# Replacements in a minibinder against a bacterial GIY-YIG domain protein

The binder covered a mixed surface on its target, a bacterial GIY-YIG domain-containing protein: helices, a strand and neighboring loops, with hydrophobic side chains set among charged ones.

Target sequence: MAQREVFQPAVYIMANHKSGTIYIGVTSNLPQRVGQHREGVIEGFTRRYGCKRLFCFELHGSMEQAILREKQLKTGNRARKTMLIEAENPEGRDLFHDIAV

Starting binder, 65 residues: MVLFRSKNFLYVEFEKKGHWYAFAKMFLDGKWHYRLRSDDGPGRYVSKKEYLEFIEKHKDYIHLN

Nothing was measured in a lab; every structure and outcome was a computed prediction. Each trial altered the baseline, the best design up to that point, and its replacements were kept only where stated.

## Trial 1: D40→Y + P42→W

Two binder loop residues became aromatic. Their earlier contacts were unknown, since the starting design could not be placed reliably on the target. Predicted association was disfavored relative to the baseline. Placement remained uncertain, leaving no contacts to explain why.

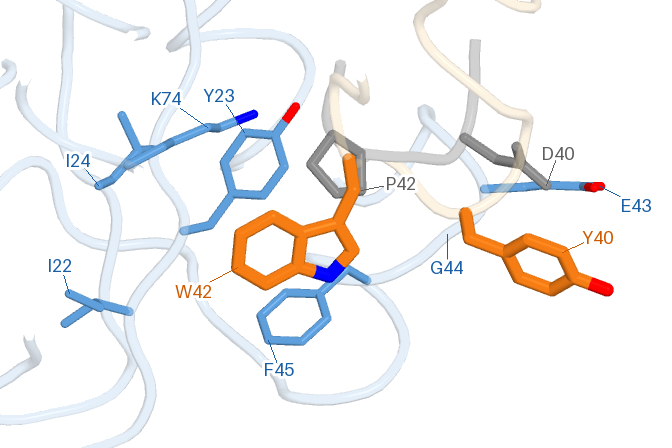
D40→Y + P42→W near target Y23, E43 and F45, with old side chains gray, new ones orange and target residues blue. In every panel, a dashed line is a polar contact in that particular model; the text goes by what most predictions agree on, which may be fewer bonds.

## Trial 2: W20→H + M26→Y

Both replacements lay in the binder's third strand, where contacts were likewise undefined. The variant was predicted to associate less readily. It too lacked a dependable pose, so the cause was unclear.

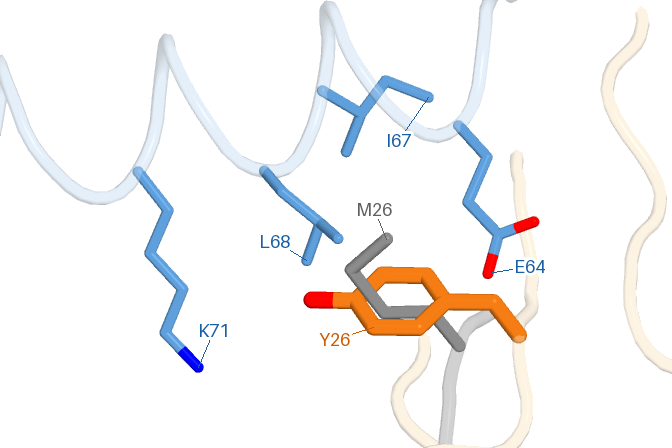
M26→Y beside target E64, I67, L68 and K71.

## Trial 3: F4→M + R35→F

Binder F4 and R35, in the first and fourth strands, had no established partners. The altered binder was expected to bind about as before. M4 rested against target F7 and M63, and F35 against target I67, but these hydrophobic contacts brought no evident advantage.

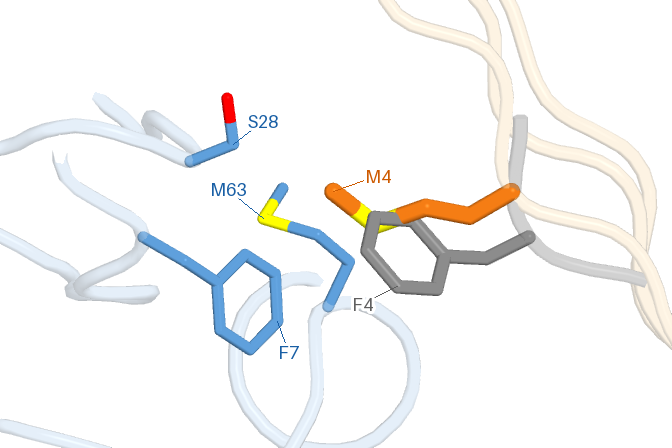
F4→M beside target F7, S28 and M63.

## Trial 4: R37→Q + D39→W

Two charged binder residues without known contacts were replaced, in the fourth strand and the following loop. Predicted affinity rose, and the variant became the baseline. Q37 hydrogen-bonded to target Y23, while W39 lay against target I42 and E43. Either the neutral amide or the broad ring may have helped settle the binder.

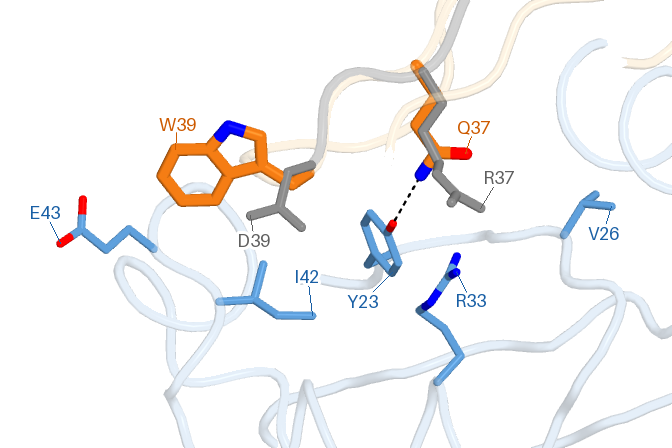
R37→Q + D39→W with target Y23, V26, R33, I42 and E43.

## Trial 5: M26→I + G41→K

Binder M26 had touched target E64, I67 and L68, and loop residue G41 had grazed target Y23 and F45. The modelled complex was much tighter, and both replacements were kept. I26 contacted only target L68, and K41 formed a backbone hydrogen bond with target Y23. Binder F4, Y11 and W20 gained packing, and binder R35 no longer sat near target K74. Relief of that repulsion, or isoleucine's preference for strands, may have contributed.

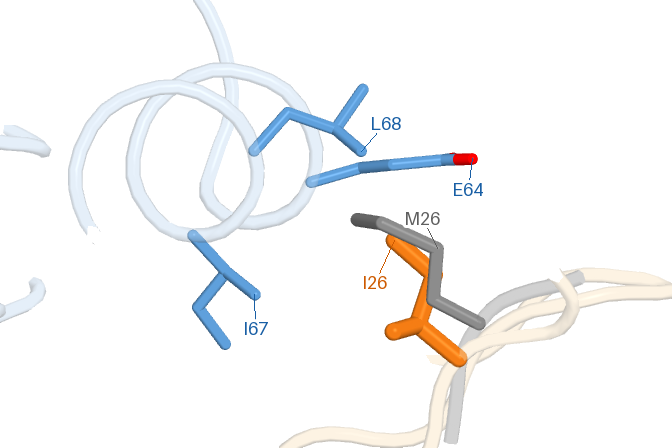
M26→I beside target E64, I67 and L68.

## Trial 6: K41→F + Y45→F

In the binder's loop, K41 had its backbone bond with target Y23, and Y45 leaned on target K71. The pair left predicted binding essentially unmoved. F41 only brushed target Y23 and F45, while binder F45 still met target K71, suggesting that the ring sufficed for that contact.

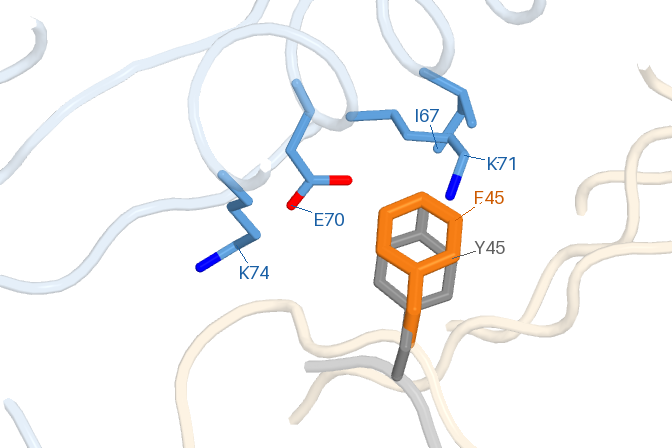
Y45→F among target I67, E70, K71 and K74.

## Trial 7: F9→I + S38→N

Binder F9, in the second strand, had covered target M63, E64 and I67; S38, in the fourth, had a backbone hydrogen bond with target Y23. Computed association was strongly disfavored. I9 missed target I67, and N38 held no lasting contact. Either loss could have loosened the interface.

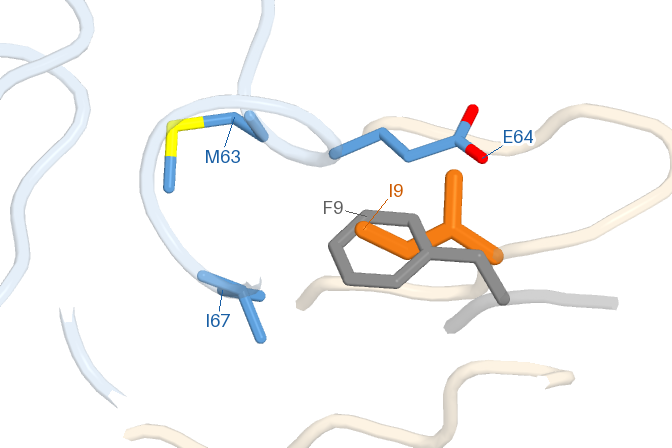
F9→I beside target M63, E64 and I67.

## Trial 8: F4→L + K41→R

Binder F4 had touched target F7, S28 and M63, and K41 had bonded with target Y23. The variant was expected to associate less readily. L4 lost target S28, and R41 merely skimmed target Y23. Since trial 6 had tolerated losing that bond, the smaller side chain at position 4 was a plausible, unproven cause.

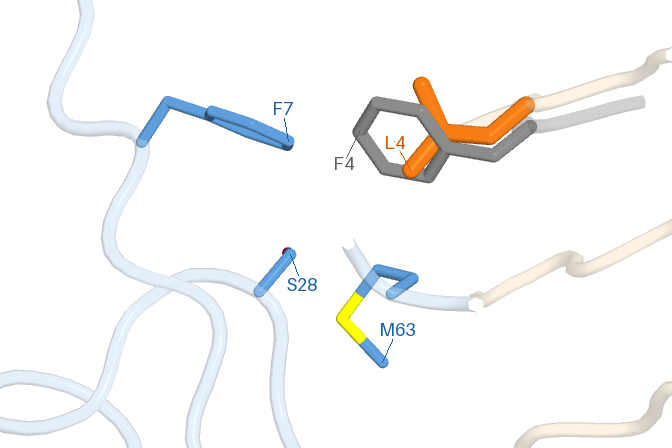
F4→L beside target F7, S28 and M63.

## Trial 9: F9→Y + S38→E

Binder F9, on target M63, E64 and I67, gained a hydroxyl, and S38, bonded to target Y23, became acidic. The binder was predicted to bind less readily. Y9 lost target I67, and E38 found no stable partner. The echo of trial 7 suggested that at least one of those contacts mattered.

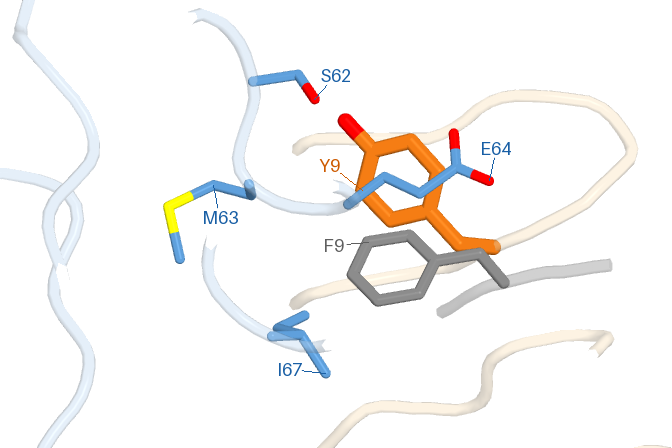
F9→Y beside target S62, M63, E64 and I67.

## Trial 10: V2→Q + P42→L

Binder V2, in the first strand, had grazed target S28, and loop residue P42 had rested on target Y23. Computed affinity rose, and both replacements entered the baseline. In a shifted pose, Q2 met target F7, while L42 reached target Y23, I42, G44, F45 and T46. Leucine probably filled this largely hydrophobic patch more fully than proline, though its effect was not isolated.

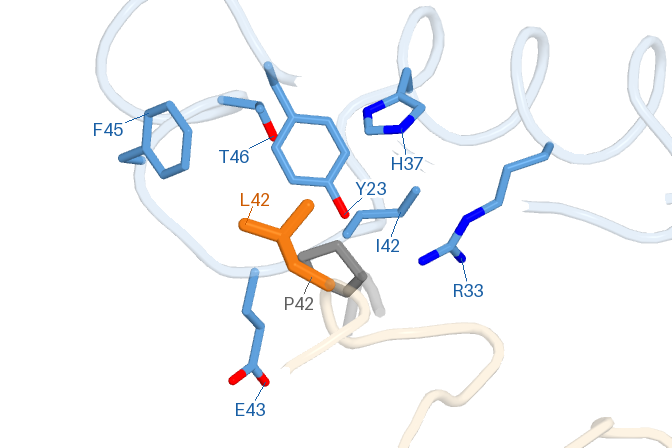
P42→L near target Y23, I42, F45 and T46, with the old binder laid onto the new pose.

## Trial 11: G43→Y + Y45→M

Binder loop residue G43 had a backbone hydrogen bond with target Y23; Y45 had hydrogen-bonded to target E70 and touched target K71. The predicted complex was far looser. No reliable pose remained. The loop may have needed glycine's small size and flexibility, or the ring at position 45.

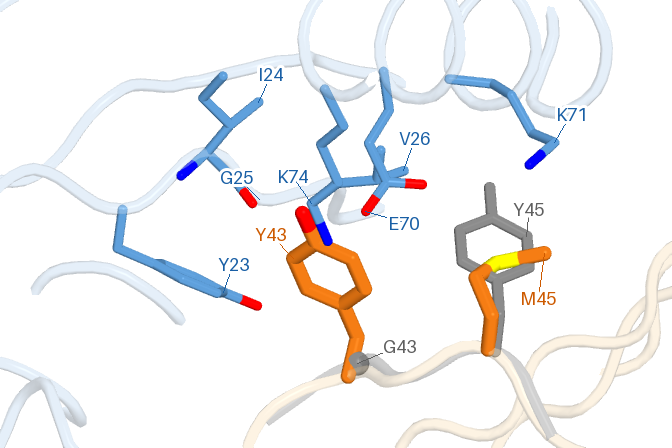
G43→Y + Y45→M near target Y23, E70 and K71, with the variant laid onto the earlier pose.

## Trial 12: I26→M + L42→P

Binder I26, on target I67 and L68, and L42, in the patch around target Y23, reverted to their starting identities. This pushed predicted binding downward. The pose shifted, and M26 added target E64, but P42 reached only target Y23 and F45. Reduced loop packing was a likely contributor.

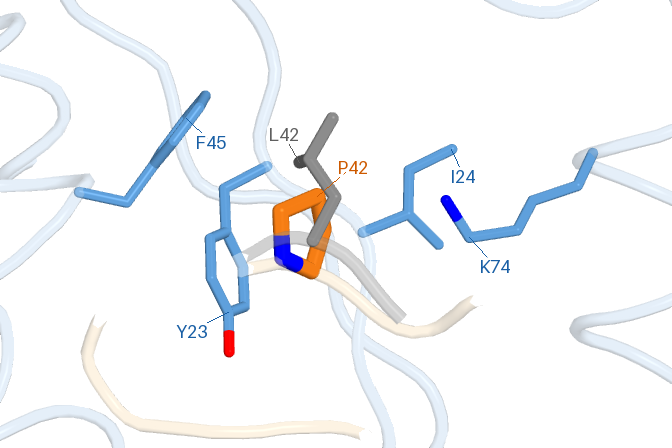
L42→P near target Y23, I24, F45 and K74, with the old binder laid onto the new pose.

## Trial 13: F9→I + L42→I

Isoleucine replaced binder F9, which lay on target M63, E64 and I67, and L42, which occupied the target's Y23 patch. Modelled association was heavily disfavored. The binder could no longer be placed with confidence, perhaps because two hydrophobic anchors were disturbed together.

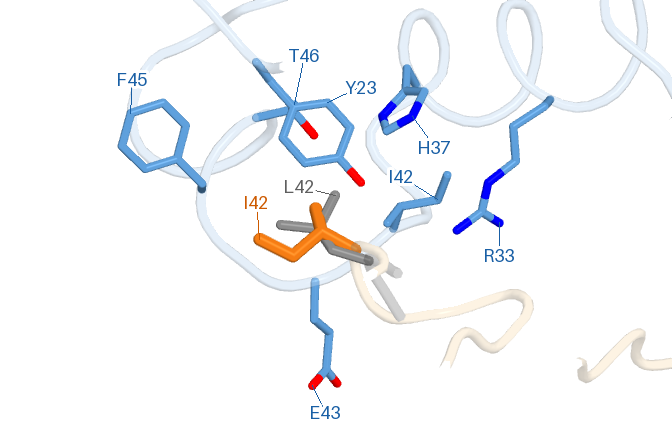
Binder L42→I near target Y23, I42, F45 and T46.

## Trial 14: K17→N + W20→F

Binder loop residue K17 had no persistent contact, and W20 had pressed against target R33. The variant was predicted to associate more readily and became the baseline. N17 remained without a partner, F20 just brushed target S28, and binder E13 gained packing against target F7. These contacts did not clearly explain the gain.

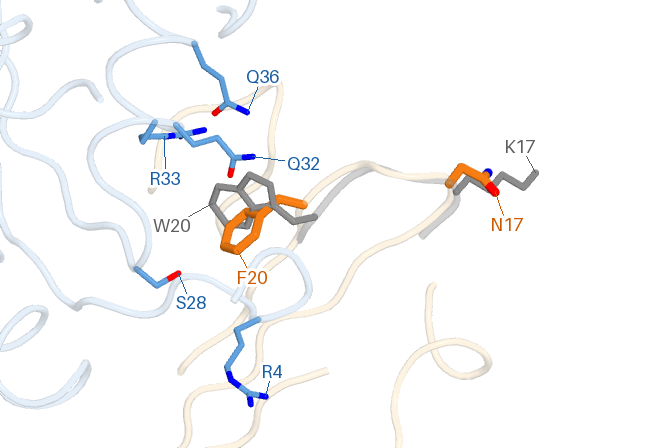
K17→N + W20→F with target R4, S28, Q32, R33 and Q36.

## Trial 15: F4→L + L42→I

Binder F4 had touched target F7, and L42 had touched target Y23, I42 and F45. The binder was expected to bind less readily. L4 added target M63, while the new isoleucine traded target F45 for target G44 and a backbone bond with target E43. Lost aromatic packing at either site may have outweighed these additions.

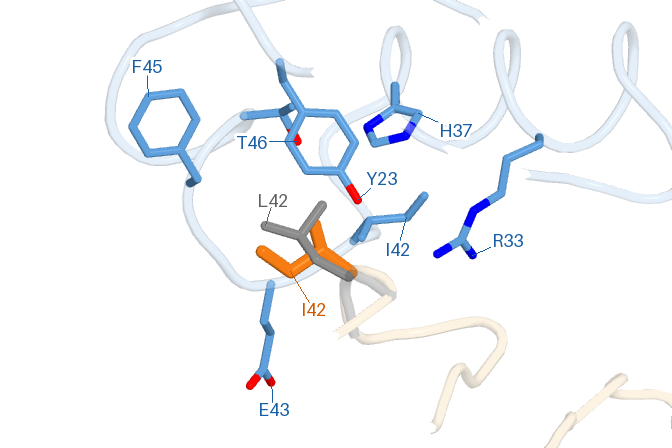
Binder L42→I near target Y23, I42, E43 and F45.

## Trial 16: E13→I + L28→P

Binder E13, in the second strand, had touched target F7 and hydrogen-bonded to target S28; L28, in the third, had covered target L68 and K71. Predicted affinity fell sharply. No trustworthy pose emerged. Isoleucine's side chain cannot hydrogen-bond and proline disrupts strand pairing, so either could have been responsible.

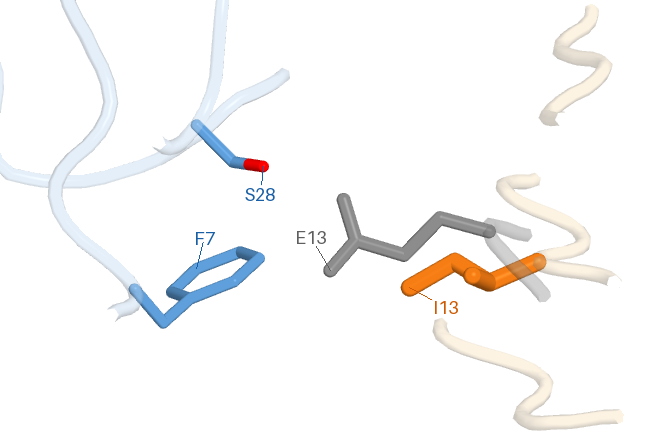
E13→I beside target F7 and S28, with the variant laid onto the earlier pose.

## Trial 17: W39→Y + L42→Y

Binder W39 had lightly touched target R33, Q36, V41 and I42, while L42 sat against target Y23, I42 and F45. The modelled complex was much looser. The pose moved, Y39 grazed target F45, and Y42 retained only target Y23. Tyrosine may have been too bulky or polar for leucine's site.

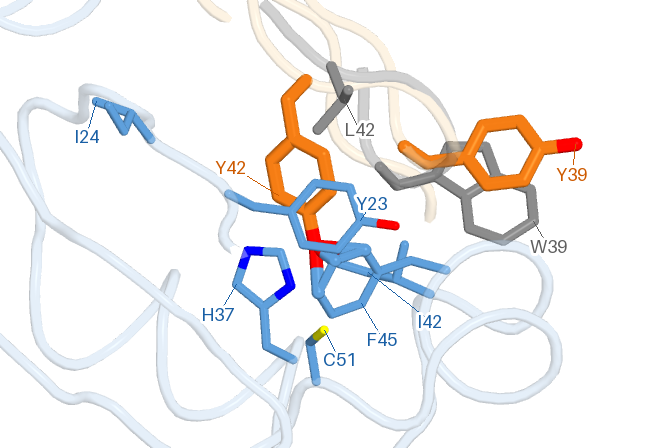
W39→Y + L42→Y near target Y23, H37, I42 and F45, with the old binder laid onto the new pose.

## The resulting design

The best design came from trial 14 and carried V2→Q + K17→N + W20→F + M26→I + R37→Q + D39→W + G41→K + P42→L. Its predicted binding far exceeded that of the start, and its interface was confidently modelled.

Final sequence: MQLFRSKNFLYVEFEKNGHFYAFAKIFLDGKWHYRLQSWDKLGRYVSKKEYLEFIEKHKDYIHLN

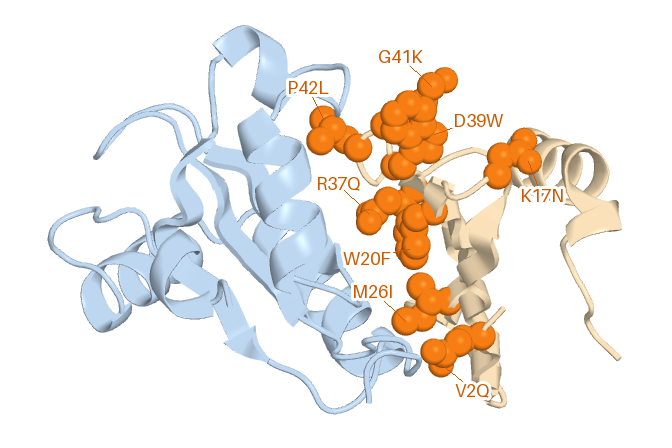
The final complex, with the target pale blue, the binder pale orange and side chains differing from the start as orange spheres.

## What the predictions favored

The predictions favored hydrophobic cover for the target helix bearing M63, I67 and L68, supplied by binder F9, Y11, I26 and L28. They also favored leucine at binder position 42, against target Y23, I42 and F45, and designs with Q2 and an aromatic F4 against target F7.

Polar contacts bordered these patches. Binder S6, E13, H33 and Y45 hydrogen-bonded to target E64, S28, K71 and E70, respectively, and binder R35 formed a salt bridge with target E70. Binder Q37 bonded to the backbone of target V26, while backbone bonds tied binder S38, D40, K41 and G43 to target R33, E43 and Y23.

The changes to avoid, all tested only in pairs, were replacing binder F9 or S38, shrinking F4 to leucine, and exchanging L42 for proline, isoleucine or tyrosine. Bulk at G43 combined with loss of the Y45 ring was strongly disfavored, as was a nonpolar position 13 combined with proline in the third strand.